Interviewer: The target is a putative quinol monooxygenase from Synechococcaceae.

Target sequence: MKRLDSCISVYPAFQIKPGREQDIRALLRVIIERAENEPGTEIFSMAYLEDKLFLRESYTDIEGFKAHLQSVGDIIGDFFSMLVLEDLYVIAPASAIDEMNALMKSMNMQAGLYALEGGFAR

Starting minibinder: SRRPLTDAEIESYAEPHRELIRFIAPGGELSDSDRELVAIVITVAAYHADLTPEEVAEIERLL

Backbone model:
């Protein structure tokens, strides 16, 4: 049975700093292992193009996203120290847009925020 | 458990962090978990503000 899509989805695109490619890969292996054990994390995928990194992240709701930040909170500084954020897109239910905006602003991250209009997940 | 914001905490937060706190603590109380979240958010913000790792570490110590 498919369900209506209600996920918080986050799509950051990064430039990896020179010489940090293997460090990022090692750190993402830790992050994805933690994410796999987070009950509110639906998708966590990493994709590379040369020295660029693109993440596809989906969370059941905003509490799932917050829990992910806490789950990796001890290493998130190291993670951002090796990257330059180039683009960020967020899809969220209309009811969560304002709080997601507050979170992104609080992290000093400029995001394109899009309110979910429809969709499904299997 | 949720606790009232201290005067020091209130003084330490500026926009945009105050906006976030309005969402998570509308009654003026934060859990320890929420305080941890705010600290993480501020740490990430520091990396986007072109701070040195030493400056980031000092911000983290103060939270």
């Amino acid at each position: 049975m498919k369900r209506l899509d209600s996920c918080i989805s986050v799509y950051p695109a990064f430039q990896i700093k020179p010489g940090r490619e293997q460090d990022i890969r090692a750190l993402l292996r830790v992050i994805i292992e933690r994410a796999e054990n987070e009950p509110g994390t639906e998708i966590f995928s990493m994709a590379y193009l040369e020295d660029k990194l693109f993440l596809r992240e989906s969370y059941t709701d905003i509490e799932g996203f917050k829990a992910h930040l806490q789950s990796v909170g001890d290493i998130i500084g190291d993670f951002f120290s090796m990257l330059v954020l180039e683009d960020l897109y967020v899809i969220a239910p209309a009811s969560a847009i304002d709080e997601m905006n507050a979170l992104m602003k609080s992290m000093n991250m400029q995001a394109g925020l899009y309110a979910l209009e429809g969709g499904f997940a299997r | 458990s949720r606790r009232p914001l201290t005067d020091a905490e209130i003084e330490s937060y500026a926009e945009p962090h105050r906006e976030l706190i309005r969402f998570i603590a509308p009654g003026g109380e934060l859990s320890d978990s929420d305080r941890e979240l705010v600290a993480i958010v501020i740490t990430v913000a520091a990396y986007h503000a072109d701070l040195t790792p030493e400056e980031v570490a000092e911000i983290e110590r103060l939270l």

Designer: Every structure and binding outcome here is computed, not measured.

Interviewer: The first mutant combines L37R and V41I. Binder Leu37 rests on target Lys66, Leu69 and Gln70, and binder Val41 on target Ser106 and Met107. What happens?

Designer: It is predicted to bind more weakly, so the starting design remains the baseline. No reliable pose emerges. Placing arginine's charge near target Lys66 may be costly, but either mutation could be responsible.

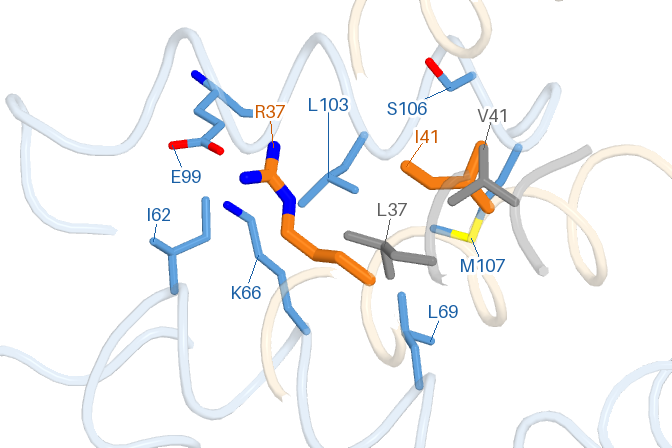
L37R and V41I overlaid on the earlier pose near target Lys66, Leu69 and Met107, with old side chains gray, new ones orange and target residues blue. Dashes in these pictures mark polar contacts in a single prediction; the description keeps to bonds found in a majority of the models.

Interviewer: What about S33A? Binder Ser33 hydrogen-bonds to target Gln70 through both backbone and side chain.

Designer: Predicted binding is about the same, and the baseline stays. Alanine keeps only the backbone bond, suggesting the hydroxyl adds little.

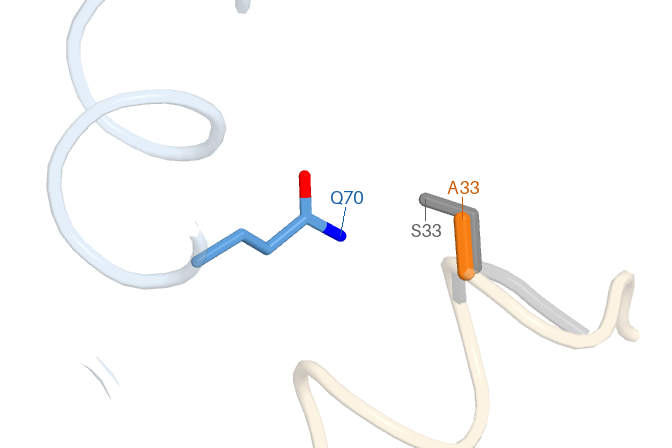
S33A beside target Gln70.

Interviewer: And S33E, at that same contact with target Gln70?

Designer: Again the prediction hardly moves, so serine stays. Glutamate also keeps just the backbone bond, while binder His48 loses target Leu85. Position 33 seems tolerant.

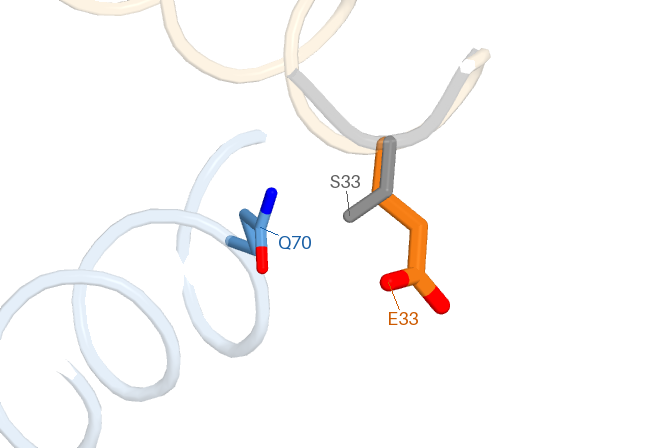
S33E beside target Gln70.

Interviewer: Next come F23H and H48Q. Binder Phe23 lies against target Asp98, Glu99 and Ala102. Binder His48 touches target Phe80, Leu85, Asn108 and Met109, with a backbone hydrogen bond to that asparagine.

Designer: This mutant is predicted to bind far more tightly and becomes the baseline. Binder His23 keeps the same neighbours, while Gln48 retains only packing against target Asn108. Histidine may suit the acidic patch better than phenylalanine, but the contacts don't explain so large a gain, and neither mutation can be credited alone.

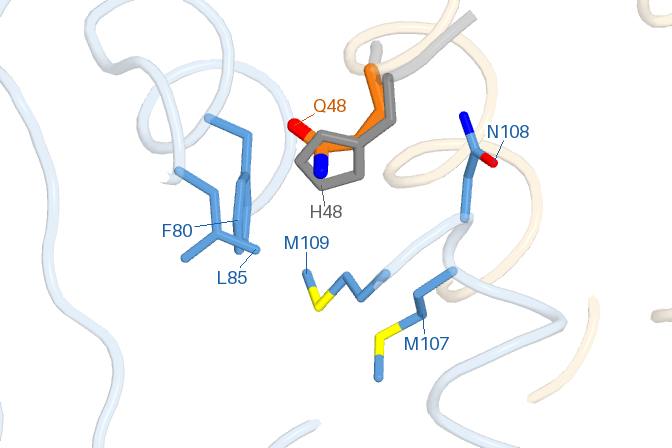
H48Q among target Phe80, Leu85, Asn108 and Met109.

Interviewer: How about V41I with A45G? Binder Val41 and Ala45 both touch target Met107.

Designer: Much weaker binding is predicted, and both are dropped. Isoleucine adds target Leu69, Leu103 and Ser106, and glycine's backbone hydrogen-bonds to target Asn108. Despite those contacts, isoleucine may crowd the site, or glycine may destabilize the binder's second helix.

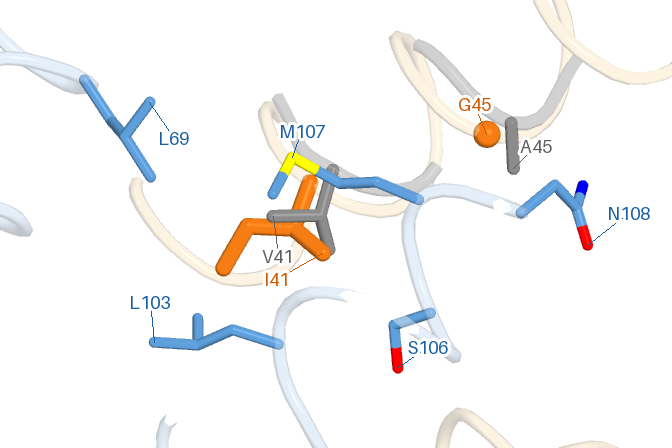
V41I and A45G near target Leu103, Met107 and Asn108.

Interviewer: Q48N shortens binder Gln48, which sits against target Asn108. Does length matter?

Designer: The mutant is predicted to bind far more weakly, so glutamine stays. Asparagine touches target Phe80 and Asn108 and hydrogen-bonds to the backbone of target Met107. Those contacts don't account for the loss, though the shorter reach may force a less comfortable fit.

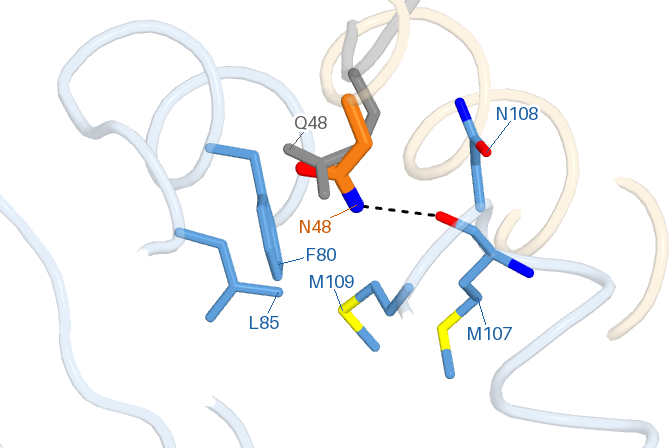
Q48N near target Phe80, Met107 and Asn108.

Interviewer: A45L enlarges binder Ala45, next to target Met107. How does it fare?

Designer: It is predicted to bind more tightly, and the mutation joins the baseline. Leucine reaches target Met107 and Asn108, while binder Gln48 trades target Asn108 for Phe80 and Met109. A larger, helix-friendly hydrophobic side chain probably fills spare room beside the methionine.

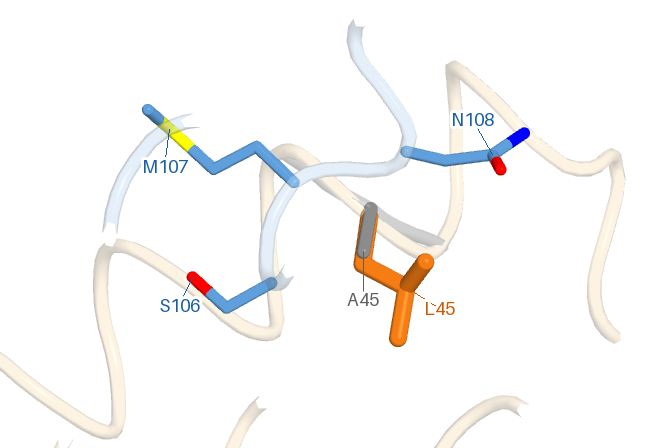
A45L beside target Met107 and Asn108.

Interviewer: Now I40K with V44L. Binder Ile40 contacts target Leu69, Gln70, Gly73 and Ile76, and binder Val44 meets target Ile76, Phe80 and Met107.

Designer: Predicted binding weakens sharply, so neither is kept. Leucine retains valine's partners, but lysine loses target Leu69 and Ile76. A charge probably suits this greasy patch poorly, although the leucine could contribute too.

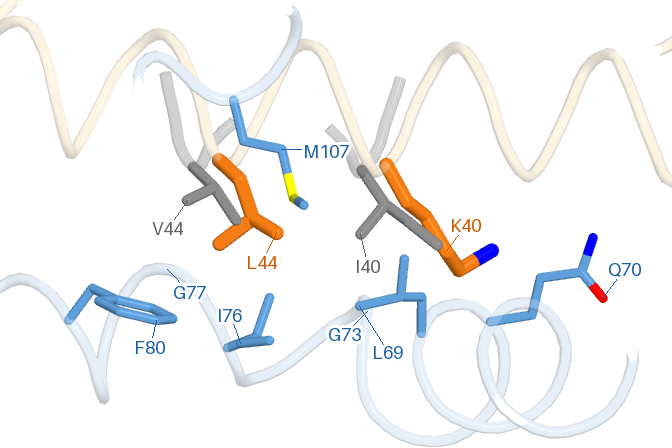
I40K and V44L near target Leu69, Ile76 and Phe80.

Interviewer: What of V41Q with A49G? Binder Val41 sits against target Ser106 and Met107, while binder Ala49 just grazes target Asn108.

Designer: The pair is predicted to bind far more weakly and is discarded. There is no trustworthy pose to interpret. Burying a polar amide or loosening the helix with glycine could each hurt.

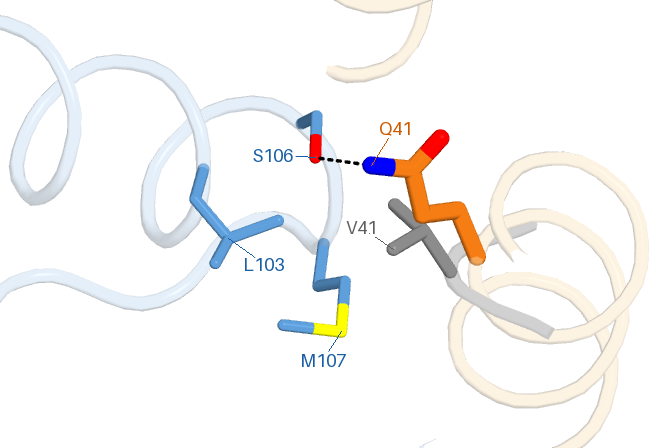
V41Q near target Leu103, Ser106 and Met107.

Interviewer: Q48W puts a large ring where binder Gln48 now touches target Phe80, Met107 and Met109.

Designer: Weaker binding is predicted, and glutamine remains. Tryptophan contacts target Phe80, Leu85 and Met109. Binder Tyr47 gains hydrogen bonds but loses target Gly77, and binder Ile40 loses target Leu69 and Ile76, so the bulk may shift the helix.

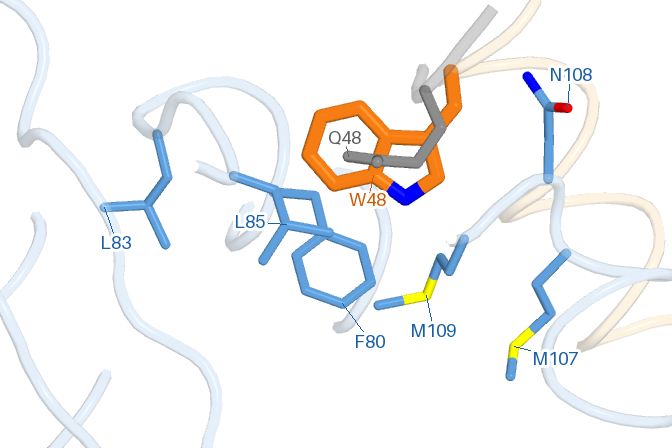
Q48W among target Phe80, Leu85 and Met109.

Interviewer: And V44I, where binder Val44 meets target Ile76, Phe80 and Met107?

Designer: Predicted affinity is essentially unchanged, so valine stays. Isoleucine keeps those partners, while binder Ile40 loses target Ile76. The extra carbon seems tolerated without helping.

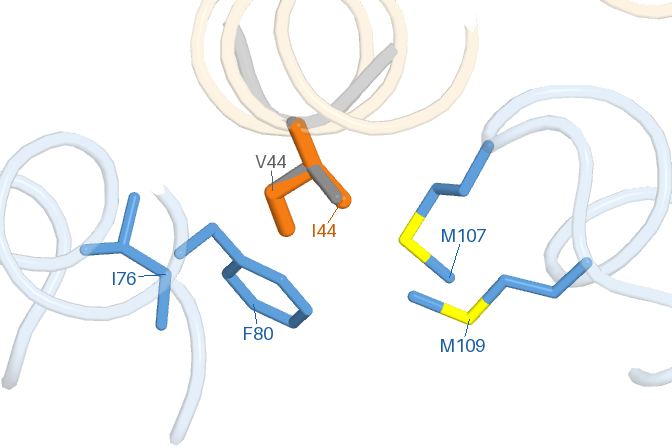
V44I against target Ile76, Phe80 and Met107.

Interviewer: On the binder's first helix, Leu20 rests on target Ala102 and Leu103. What does L20I do?

Designer: That mutant is predicted to bind more weakly and is set aside. Isoleucine has the same neighbours, and contacts even appear elsewhere, leaving the loss unexplained. Branching close to the backbone may suit this helix less well.

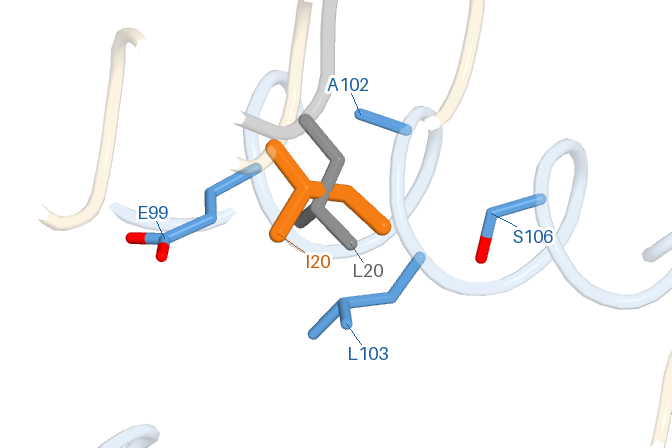
L20I beside target Ala102 and Leu103.

Interviewer: Y47G removes the ring that binder Tyr47 lays across target Gly77, Phe80 and Ser81.

Designer: The prediction is weaker binding, so tyrosine stays. Glycine scarcely reaches those residues, and binder Ile40 loses target Ile76. The ring probably supplies useful packing surface.

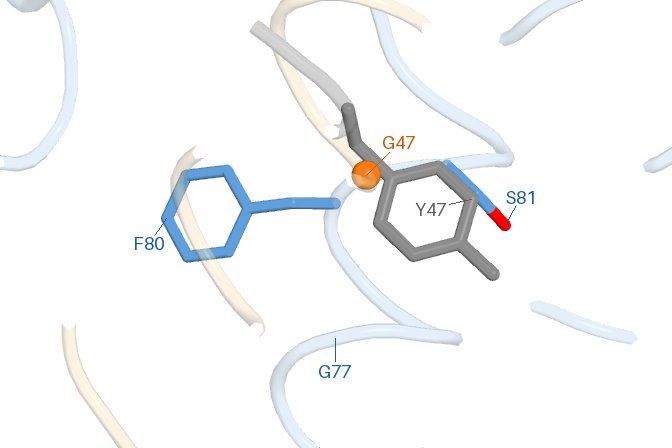
Y47G opposite target Gly77, Phe80 and Ser81.

Interviewer: What about H23S? Binder His23 currently touches target Asp98 and Glu99.

Designer: With serine, the design is predicted to bind more weakly, and histidine is retained. Serine only brushes target Glu99, and binder Leu20 loses target Ala102. Polarity without reach appears insufficient here.

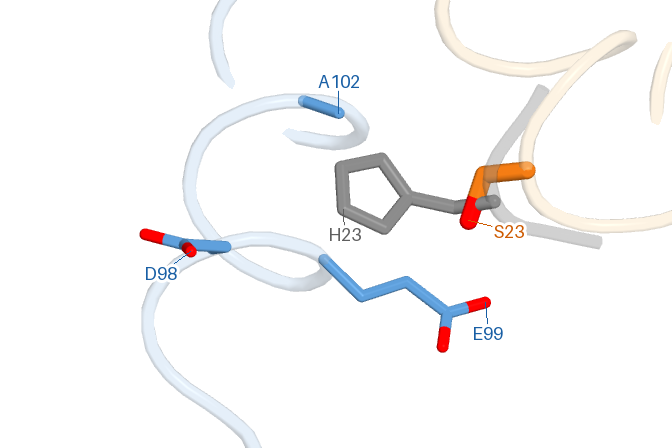
H23S near target Asp98, Glu99 and Ala102.

Interviewer: I40F brings an aromatic ring to binder Ile40's place against target Leu69, Gln70, Gly73 and Ile76.

Designer: Modelled binding weakens, leaving the baseline as it is. Phenylalanine exchanges target Gln70 for Met107, while binder Ser33, Val41 and Gln48 lose contacts. The ring may displace its neighbours.

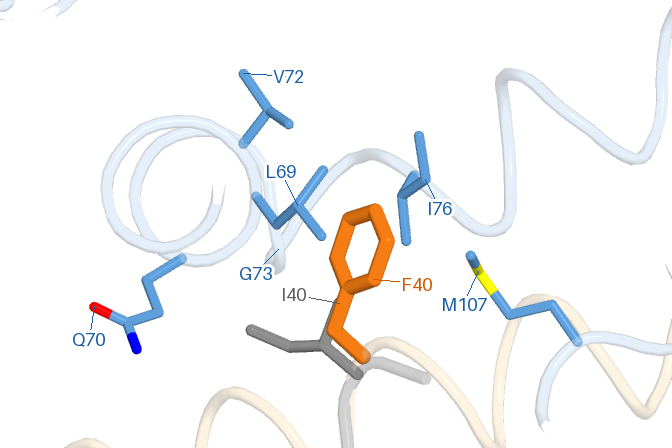
I40F among target Leu69, Gly73, Ile76 and Met107.

Interviewer: Take P16H with I24N. Binder Pro16 contacts target Lys105 and Ser106, and binder Ile24 hardly reaches target Lys66 and Glu99.

Designer: This mutant is predicted to bind more weakly, so neither mutation carries forward. Histidine touches target Lys105 and makes a backbone hydrogen bond to target Ser106, while asparagine hydrogen-bonds to target Lys66 and Glu99. The new bonds may not repay the cost of shedding water, but the two mutations' effects can't be separated.

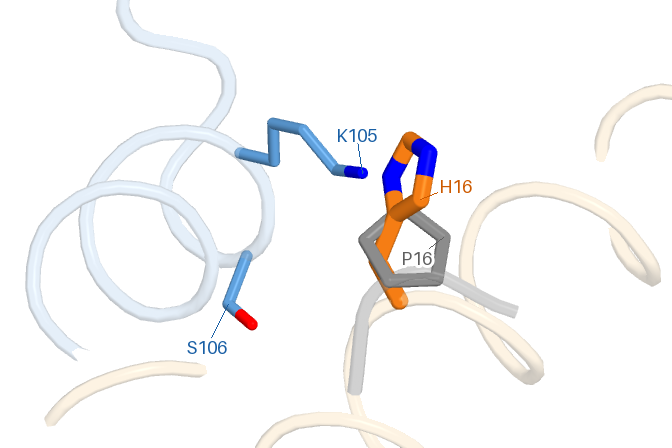
P16H beside target Lys105 and Ser106.

Interviewer: And P16N alone, replacing that proline against target Lys105 and Ser106?

Designer: Tighter binding is predicted, making this the baseline. Asparagine keeps the contact with target Lys105 and adds a backbone hydrogen bond to target Ser106. Removing proline's constraint may help the backbone settle, though histidine makes that bond too, so it guarantees no gain.

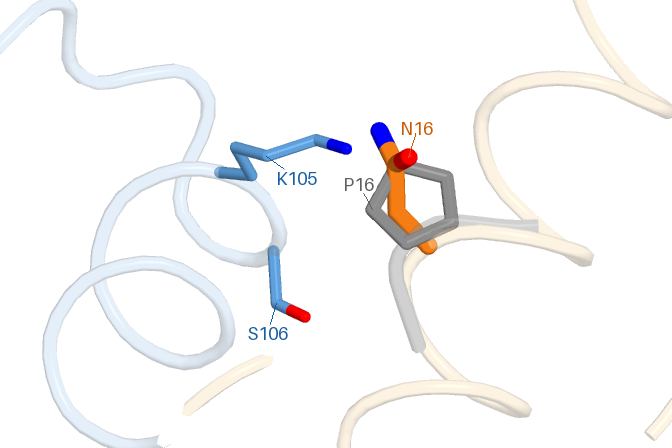
P16N beside target Lys105 and Ser106.

Interviewer: What does V41L do, with binder Val41 against target Ser106 and Met107?

Designer: It is predicted to bind about as tightly, and valine stays. Leucine touches target Leu103 and Met107, but binder Asn16 loses its backbone bond to target Ser106. The changes may cancel out.

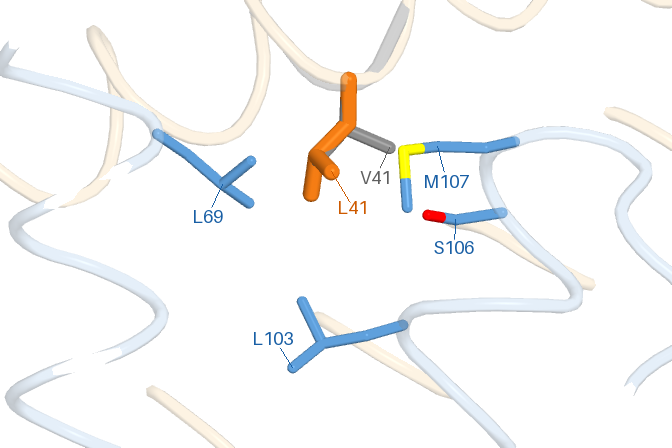
V41L near target Leu103, Ser106 and Met107.

Interviewer: Which design is best overall?

Designer: The one carrying P16N, F23H, A45L and H48Q. It has a confidently modelled interface and is predicted to bind far more tightly than the start.

Its sequence: SRRPLTDAEIESYAENHRELIRHIAPGGELSDSDRELVAIVITVLAYQADLTPEEVAEIERLL

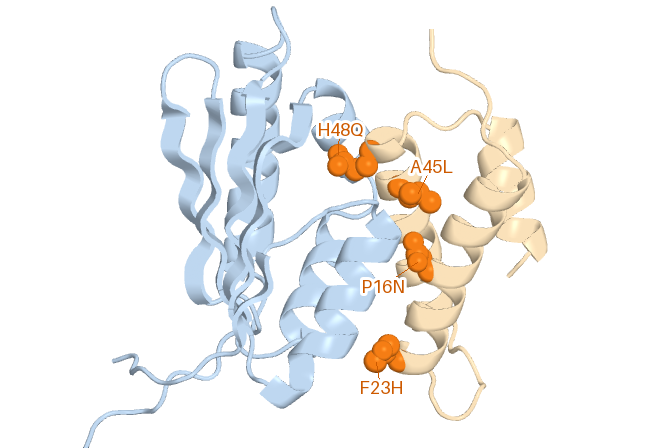
The final complex, with the target pale blue, the binder pale orange and the mutated side chains as orange spheres.

Interviewer: So what does this target want from a binder?

Designer: The predictions favor an aliphatic face on the binder's second helix, with Leu37, Ile40, Val41, Val44 and Leu45 covering target Leu69, Ile76, Phe80 and Met107. Beside target Phe80, they favor tyrosine's ring at binder position 47, and glutamine over asparagine or tryptophan at 48.

On the first helix, they favor binder Leu20 against target Ala102 and Leu103, binder His23 reaching target Asp98 and Glu99, and binder Asn16 and His17 hydrogen-bonding to target Ser106.

Binder position 33 tolerates alanine or glutamate, 41 leucine, and 44 isoleucine. The predictions discourage trimming 23 or 47, isoleucine at 20 and phenylalanine at 40. Less certainly, because the evidence comes from paired mutations, they also discourage charges, polar groups or glycine within the aliphatic face.